The target is ThiS, a small sulfur carrier protein from Veillonella. The site on it is a stretch of β-sheet with adjoining loops, where nonpolar side chains lie among acidic ones.

Target sequence: MDLIVNGEPKHVVGKQLHLVLDELGYSGKHFVVELNGEILSKEAYTTTKLTAADRLEIVSFVGGG

The binder is a 120-residue nanobody, with this starting sequence: QWQLVESGGGLVQAGGSLRLSCTASGFTFSDYRMAWYRQTAGNEREWVAFINLRGNTAYAKSVKGRFTISRDNAKNTVYLQMNSLKPEDTAVYYCATVEIPGVGRNEQHWGQGTPVTVSS

Predicted complex (target, then binder):
């Protein structure tokens, strides 16, 4: 399916958020995910299903725990 | 042109509170996600808090439950309410626009910082 990730069209195979994050190469502890403008907690990553044209904004930070 | 000015820092005893402000000019503030960072001597800047365009917030683990980020788009200002301060919170605090890596849509801008010292 095709998503909008950080303003760019991306084709992904996974449909669950945590799998899509892995597919896109995001790992580690220091990013925030917005789905269609809403910040999702990390607990929601394994239960959130994405649909075509969903917008993901993945915001990375340096430093911190 | 683009300017971010932090204020509200100072000296405070452990357990105390401070409220930092960061006022923006020269750009459309409501179009930008904002964050607070802090830096201690000899270390890299550390992310502290984040607020998105809709006012949703996220926090570093070390400050969650003690610090609150908020924004007032009518005043072009982002705030950091710091409660239950600890000596470990001593740092220079910076506000910044948030850059989205790999997209290049938004240029990251930093303030000059406001020092905060928490004495034991």
């Amino acid at each position: 399916m095709d998503l909008i990730v950080n303003g760019e069209p991306k084709h992904v195979v996974g449909k669950q958020l945590h799998l899509v994050l892995d597919e896109l190469g995001y790992s580690g502890k220091h990013f925030v995910v917005e789905l269609n403008g809403e910040i999702l907690s990390k607990e929601a990553y394994t239960t959130t299903k994405l649909t075509a044209a969903d917008r993901l904004e993945i915001v990375s930070f340096v430093g911190g725990g | 042109q683009w300017q971010l000015v932090e204020s509200g820092g100072g000296l405070v005893q452990a357990g105390g509170s401070l409220r930092l402000s960061c006022t923006a000019s020269g750009f459309t503030f409501s179009d930008y996600r904002m964050a607070w960072y802090r830096q201690t001597a000899g270390n890299e800047r550390e992310w502290v808090a984040f607020i998105n365009l809709r006012g949703n917030t996220a926090y570093a683990k070390s400050v969650k439950g003690r610090f609150t980020i908020s924004r007032d788009n009518a005043k072009n200002t982002v705030y950091l309410q710091m409660n239950s301060l600890k000596p470990e919170d001593t740092a220079v605090y910076y506000c910044a626009t948030v850059e989205i890596p790999g997209v290049g849509r938004n240029e990251q801008h930093w303030g000059q910082g406001t020092p905060v010292t928490v004495s034991s």

Numbering is sequential along each chain, not by an antibody scheme. All structures and binding effects here are computed, not measured, and may be mistaken.

At the start, binder Trp47 rests on target Phe61, and binder Phe50 covers target Val32, Ile39, Val59 and Phe61. Among the binding loops, CDR1 supplies Arg33 for a salt bridge to target Glu34, CDR2 lies along target Gly37 and Ile39, and CDR3 reaches target Asn6 and Glu57. Each candidate is built from the baseline, the best design so far, and compared with it.

## Positions 56 and 101

Binder Asn56, in CDR2, lies against target Ile39 and hydrogen-bonds to its backbone, while Pro101, in CDR3, grazes target Asn6. True or false: p.Asn56Gln + p.Pro101Leu is predicted to outperform the starting design?

True, and this candidate becomes the baseline. Gln56 keeps both interactions and also reaches target Glu38, while Leu101 only brushes target Glu8. Binder Gly102 gains a backbone hydrogen bond to target Asn6, Val103 shifts from that residue to target Val5, and Asn52 loses its bond to target Gly37. Longer reach or a resettled CDR3 could explain the gain.

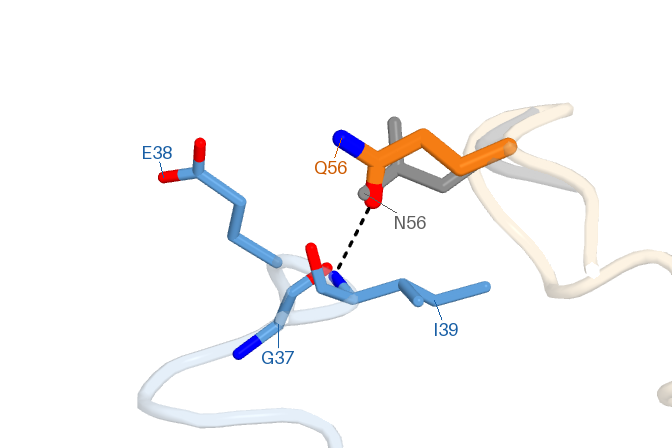
The p.Asn56Gln swap beside target Gly37, Glu38 and Ile39, with the old side chain gray, the new one orange and target residues blue. Here and below, any dashes link polar atoms that lie close in one sampled model; only those that persist from model to model count as bonds in the text.

## Positions 34 and 98

Binder Met34, in CDR1, has no lasting target contact, and Val98, in CDR3, just reaches target Val59. Does p.Met34Glu + p.Val98Ile improve the modelled fit?

Yes, predicted binding improves, and both swaps carry forward. Ile98 now sits against target Val59, and binder Gln56 gains a hydrogen bond to target Glu38. The binder's new Glu34 stays unengaged. Isoleucine's extra carbon plausibly fills a nonpolar gap, though neither swap is tested alone.

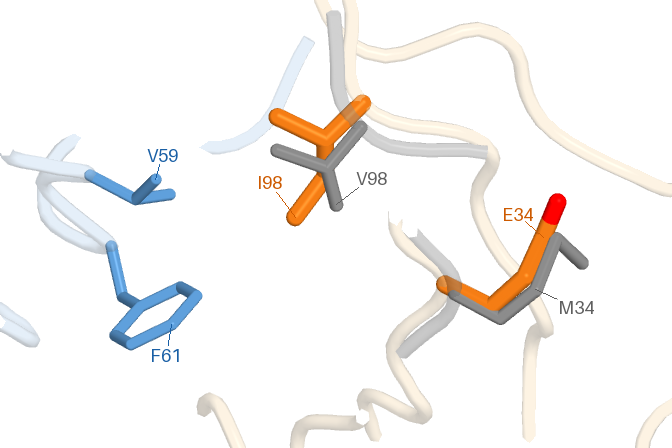
The p.Met34Glu + p.Val98Ile swaps with target Val59 and Phe61.

## Positions 100 and 103

In the baseline's CDR3, Ile100 contacts target Asn6 and Val59, and Val103 nestles among target Val5, Lys10 and Tyr26. Would one anticipate weaker binding from p.Ile100Gln + p.Val103Lys?

Yes, much weaker binding is predicted. Gln100 hydrogen-bonds to target Glu57 and Lys103 lies against target Glu8, but binder Gly102 and Gly104 lose their backbone bonds to target Asn6 and Tyr26. The long polar side chains seem to unseat the loop.

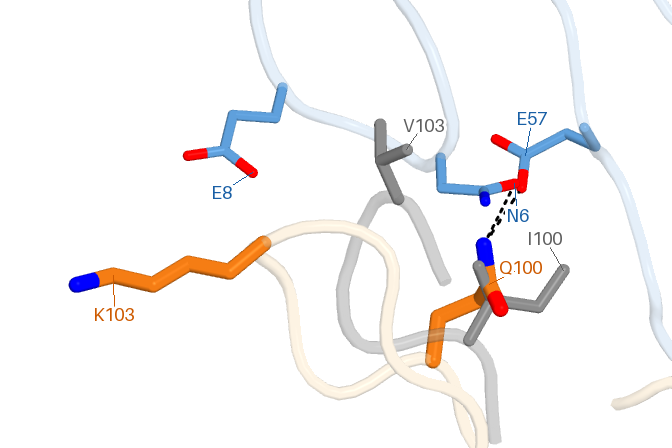
The p.Ile100Gln + p.Val103Lys swaps near target Asn6, Glu8 and Glu57, with the old binder overlaid on the new pose.

## Positions 101 and 102

Binder Leu101 skims target Glu8, and the Gly102 backbone bonds to target Asn6. What is the predicted verdict on p.Leu101Thr + p.Gly102Tyr?

Unfavorable: modelled binding weakens. Thr101 and Tyr102 only graze target Asn6 and Glu8, respectively. The glycine's hydrogen bond disappears and binder Val103 leaves target Val5, apparently outweighing a new bond from binder Asn106 to the target Ile58 backbone.

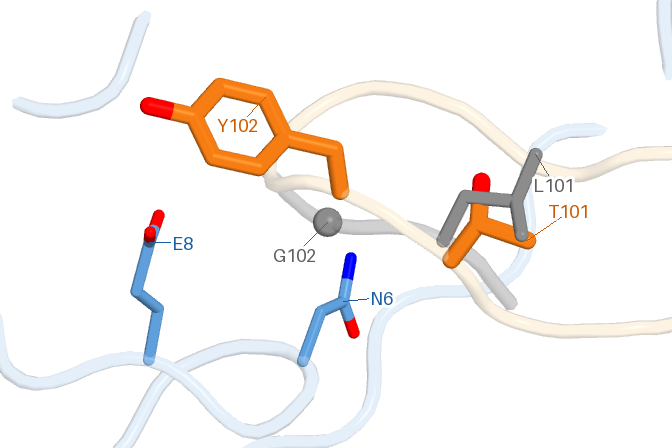
The p.Leu101Thr + p.Gly102Tyr swaps with target Asn6 and Glu8.

## Position 52

Binder Asn52, in CDR2, fits against target Glu34 and Ile39. Is predicted binding lower or higher after p.Asn52Trp?

Far lower in the model. No reliable pose emerges, so contacts cannot explain the result. The large indole ring may simply lack room.

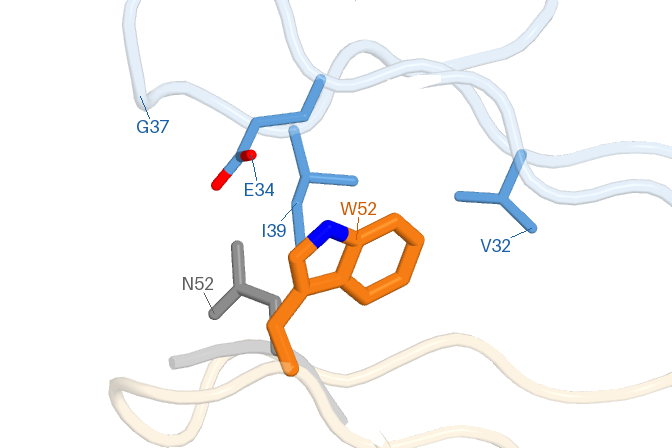
The p.Asn52Trp swap with target Val32, Glu34, Gly37 and Ile39.

## Positions 52 and 108

Binder Asn52 still meets target Glu34 and Ile39, while Gln108, in CDR3, hardly reaches target Ser60. In what direction, if any, would p.Asn52Arg + p.Gln108His move predicted binding?

The prediction moves sharply downward. Arg52 forms a salt bridge with target Glu34 and bonds to the target Gly37 backbone, and His108 and the binder framework meet target Val62. However, binder Arg54 loses its contact with target Gly37 and its salt bridge to target Glu38. The new arginine may displace its neighbor, buying one salt bridge at the cost of another.

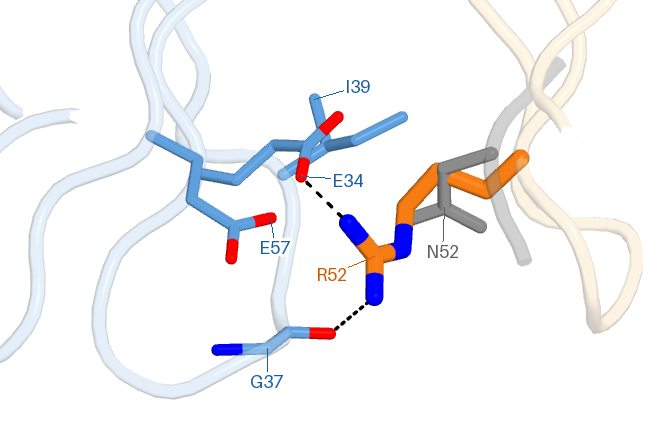
The p.Asn52Arg swap with target Glu34, Gly37, Ile39 and Glu57.

## Positions 101 and 102 again

Binder Leu101 lightly touches target Glu8, beside the Gly102 backbone bond to target Asn6. True or false: p.Leu101Trp + p.Gly102Met is expected to beat the baseline?

False, it is predicted to fall far short. Trp101 finds no stable partner, and Met102 brushes target Asn6 without the hydrogen bond. The added bulk probably disturbs the loop while burying little surface.

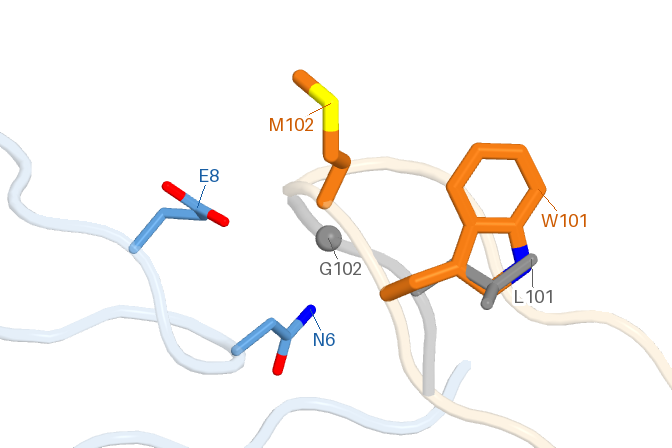
The p.Leu101Trp + p.Gly102Met swaps with target Asn6 and Glu8.

## Positions 52 and 106

Binder Asn52 adjoins target Glu34 and Ile39. In CDR3, Asn106 rests on target Val59 and bonds to the target Ser60 backbone. Does p.Asn52Glu + p.Asn106Thr improve modelled complementarity?

No, predicted binding worsens. Glu52 keeps its packing but brings negative charge close to target Glu34, and Thr106 keeps the hydrogen bond but leaves target Val59. Repulsion and lost packing could both contribute.

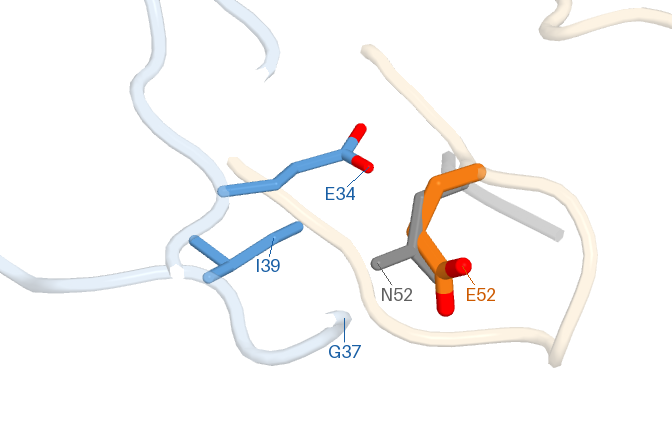
The p.Asn52Glu swap with target Glu34, Gly37 and Ile39.

## Position 100

Binder Ile100 spans target Asn6 and Val59. Should one expect p.Ile100Thr to bind less well than the baseline?

Yes, weaker binding is expected. Thr100 still touches target Asn6 and adds a hydrogen bond to target Glu57, but gives up target Val59. This lone swap suggests that isoleucine's nonpolar fit is worth more than a polar bond that must compete with water.

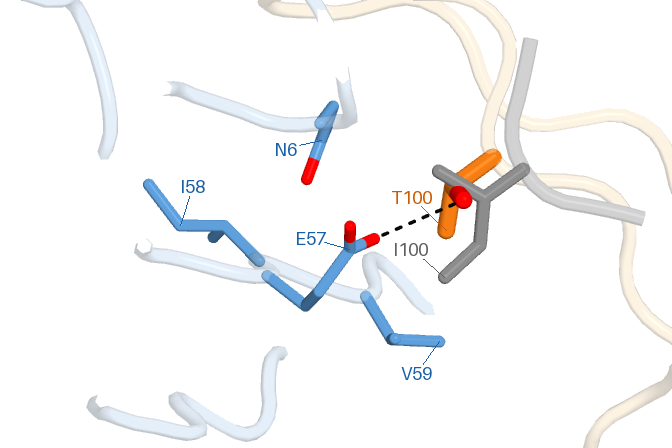
The p.Ile100Thr swap with target Asn6, Glu57, Ile58 and Val59.

## Positions 56 and 103

Binder Gln56 touches and hydrogen-bonds to target Glu38 and Ile39, while Val103 sits among target Val5, Lys10 and Tyr26. What is the computed verdict on p.Gln56Arg + p.Val103His?

Strongly unfavorable: predicted binding is much weaker. Arg56 makes a salt bridge to target Glu38 but drops the backbone bond to target Ile39. His103 trades valine's packing for a backbone bond to target Glu8, and binder Gly102 and Gly104 lose their hydrogen bonds. One charge pair seemingly cannot repay these losses.

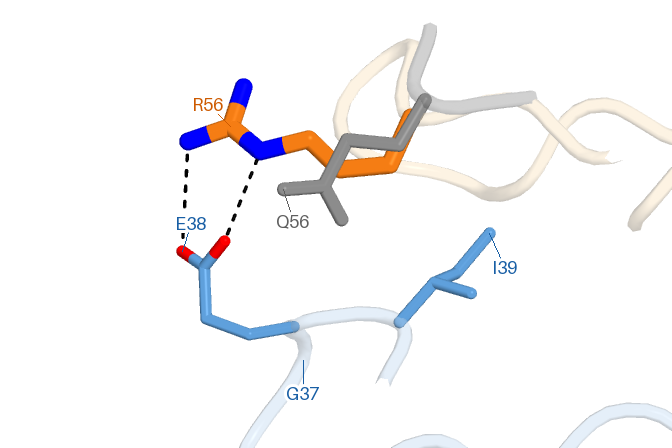
The p.Gln56Arg swap with target Gly37, Glu38 and Ile39.

## Position 108

Binder Gln108 makes only glancing contact with target Ser60. Is computed binding lower or higher after p.Gln108Ser?

Neither: the prediction is essentially unchanged, and the baseline stays. Ser108 has no persistent contact, suggesting that glutamine contributes little here.

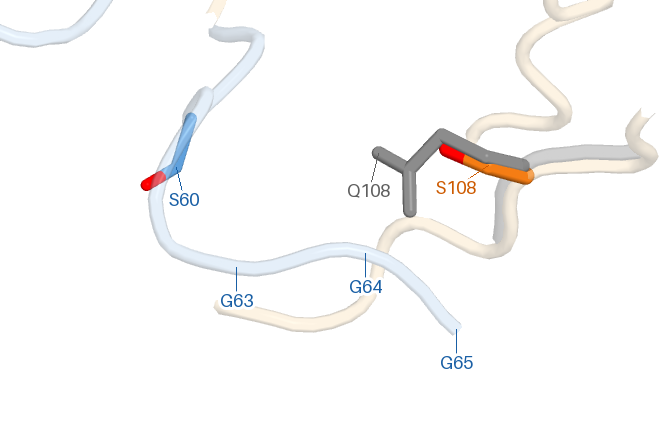
The p.Gln108Ser swap with target Ser60, Gly63, Gly64 and Gly65.

## Positions 106 and 108

Binder Asn106 holds target Val59 and the backbone of target Ser60, a residue that binder Gln108 merely skims. Which way, if any, would p.Asn106Pro + p.Gln108Glu shift modelled binding?

Predicted binding drops steeply. Pro106 only grazes target Ile58 through Ser60, and Glu108 finds no steady partner. Binder Gly102 and Val103 also lose contacts. Proline cannot donate a hydrogen bond and restricts the backbone, so it may distort CDR3.

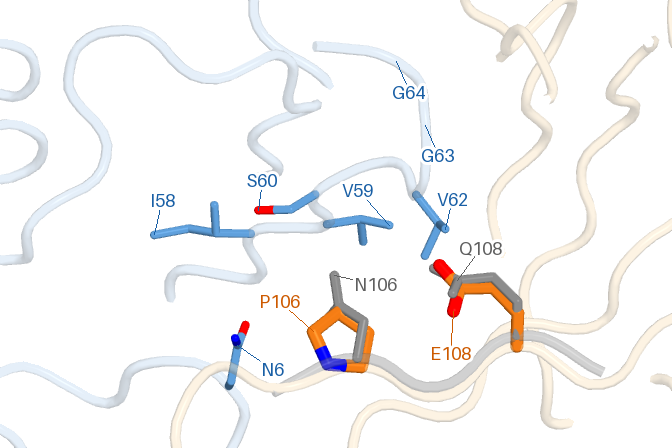
The p.Asn106Pro + p.Gln108Glu swaps with target Asn6, Ile58, Val59, Ser60 and Val62.

## Positions 57 and 103

Binder Thr57, in CDR2, brushes target Ile39, and Val103 contacts target Val5, Lys10 and Tyr26. True or false: p.Thr57Tyr + p.Val103Gln would outperform the baseline in the model?

False, predicted binding is far poorer. Tyr57 engages no more than threonine does. Gln103 makes a backbone bond to target Glu8 but loses valine's packing, and binder Gly102 releases target Asn6. The contacts point toward position 103 without isolating it.

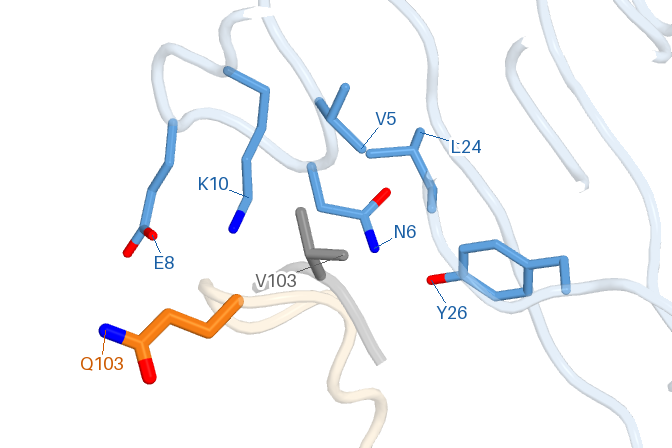
The p.Val103Gln swap with target Val5, Asn6, Glu8, Lys10 and Tyr26.

## Position 102

Binder Gly102 bonds to target Asn6 through its backbone. Does p.Gly102Asn improve the computed fit?

No, predicted binding worsens. Asn102 keeps the same bond, so the contacts offer no explanation. Perhaps the loop benefits from glycine's small size or backbone freedom.

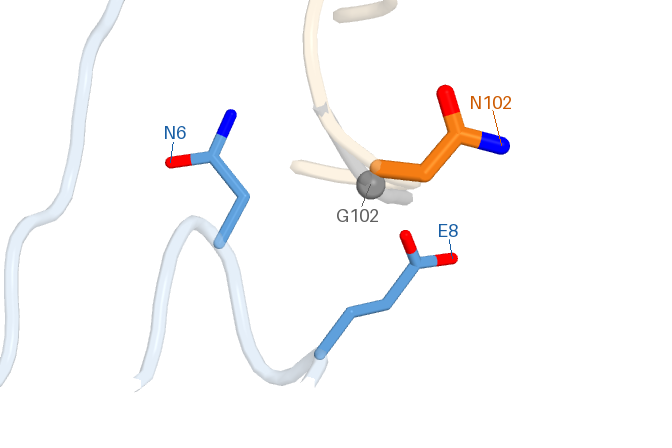
The p.Gly102Asn swap with target Asn6 and Glu8.

## Positions 50 and 100

Binder Phe50, in CDR2, covers target Val32, Ile39, Val59 and Phe61, while Ile100 meets target Asn6 and Val59. Would one anticipate poorer binding from p.Phe50Ile + p.Ile100Leu?

Yes, poorer binding is anticipated. Ile50 no longer reaches target Val32 or Ile39, whereas Leu100 keeps its partners and adds target Glu57. The likelier cause is loss of the broad ring across this nonpolar patch.

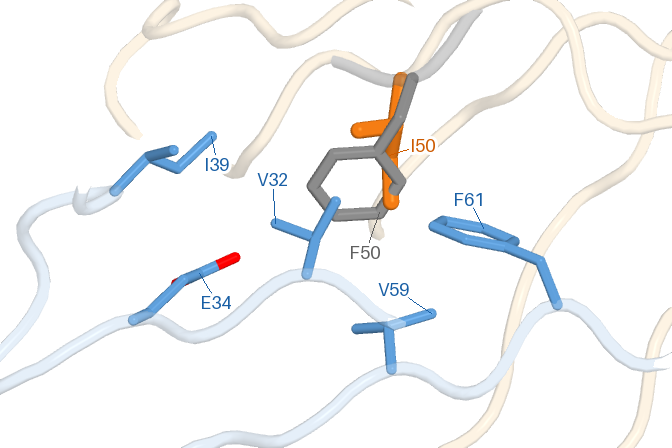
The p.Phe50Ile swap with target Val32, Ile39, Val59 and Phe61.

## Positions 103 and 106

Binder Val103 tucks against target Val5, Lys10 and Tyr26, and Asn106 engages target Val59 and Ser60. How does the prediction judge p.Val103Leu + p.Asn106Tyr?

Very unfavorably, with much weaker modelled binding. Tyr106 keeps both partners, but Leu103 only skims target Asn6 through Glu8. Binder Phe50 and Ile100 leave target Val59, and Gly102 loses its hydrogen bond. Tyrosine may crowd its neighbors, and leucine, though nonpolar, may be too long for valine's place.

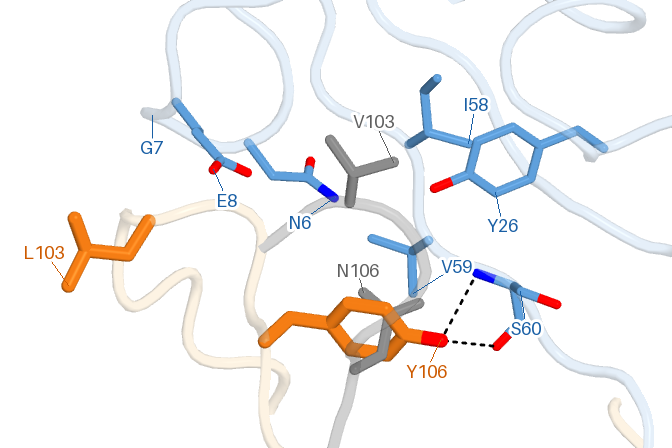
The p.Val103Leu + p.Asn106Tyr swaps with target Asn6, Glu8, Tyr26, Val59 and Ser60.

## Positions 56 and 103 again

Binder Gln56 bonds to target Glu38 and Ile39, and Val103 rests on target Val5, Lys10 and Tyr26. Is expected binding lower or higher after p.Gln56Ser + p.Val103Tyr?

It is predicted to be much lower. Ser56 retains target Ile39 but not Glu38, which also loses its salt bridge with binder Arg54. Tyr103 scarcely meets target Glu8, and the binder's Gly102 bond breaks again. Too little reach at 56 and too much bulk at 103 may both matter.

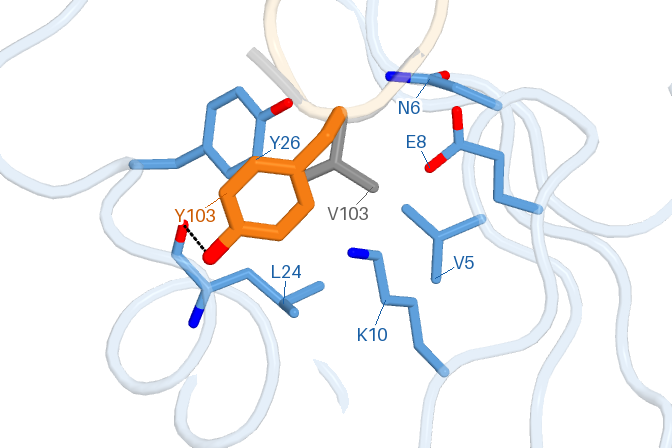
The p.Val103Tyr swap with target Val5, Asn6, Glu8, Lys10 and Tyr26.

## Position 108 again

Binder Gln108 still only grazes target Ser60. In what direction, if any, would p.Gln108Tyr move computed binding?

Predicted binding moves upward, making this candidate the baseline. Tyr108 hydrogen-bonds to the target Ser60 backbone and lies against target Val62. Binder Tyr37 also meets that valine, and binder Glu44 and Asn106 bond to the backbones of target Gly64 and Ile58, although Phe50 leaves target Phe61. A ring bearing a hydroxyl plausibly helps secure the target's tail. Histidine makes similar packing, but its effect cannot be separated from the accompanying Arg52.

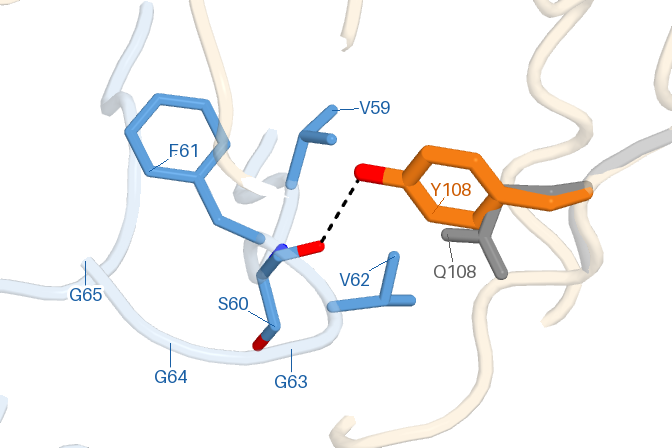
The p.Gln108Tyr swap with target Val59 through Gly65.

## What ThiS asks of a binder

The best design combines p.Met34Glu + p.Asn56Gln + p.Val98Ile + p.Pro101Leu + p.Gln108Tyr. It has a confidently modelled interface and is predicted to bind far better than the start.

Its sequence: QWQLVESGGGLVQAGGSLRLSCTASGFTFSDYREAWYRQTAGNEREWVAFINLRGQTAYAKSVKGRFTISRDNAKNTVYLQMNSLKPEDTAVYYCATIEILGVGRNEYHWGQGTPVTVSS

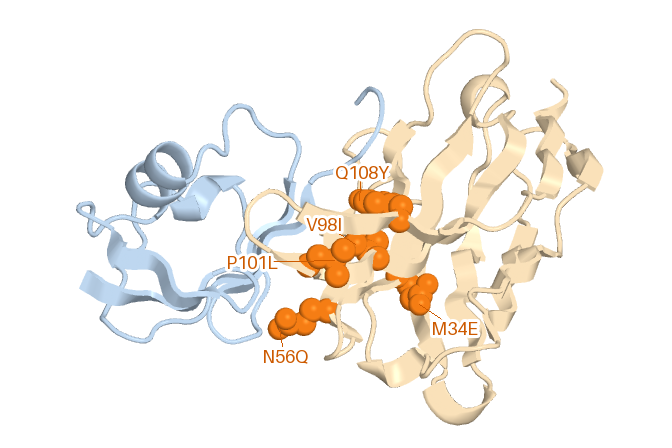
The final complex, with ThiS pale blue, the binder pale orange and side chains that differ from the start as orange spheres.

The predictions favor nonpolar cover around target Val59 and Phe61, supplied by binder Trp47, Phe50, Ile98 and Ile100. At the target's acidic Glu34 and Glu38, they favor keeping the salt bridges from binder Arg33 and Arg54, alongside a compact Asn52 and a longer, hydrogen-bonding Gln56. Binder Asn106 and Tyr108 suit the exposed backbone leading into the target's tail.

In CDR3, the predictions prefer Gly102 and a small, branched Val103. Every candidate replacing that valine fares far worse, though each carries a second swap. They disfavor larger or charged residues at binder position 52, polar ones at 100, added bulk at 102 or 103, and new salt bridges that cost existing packing and hydrogen bonds.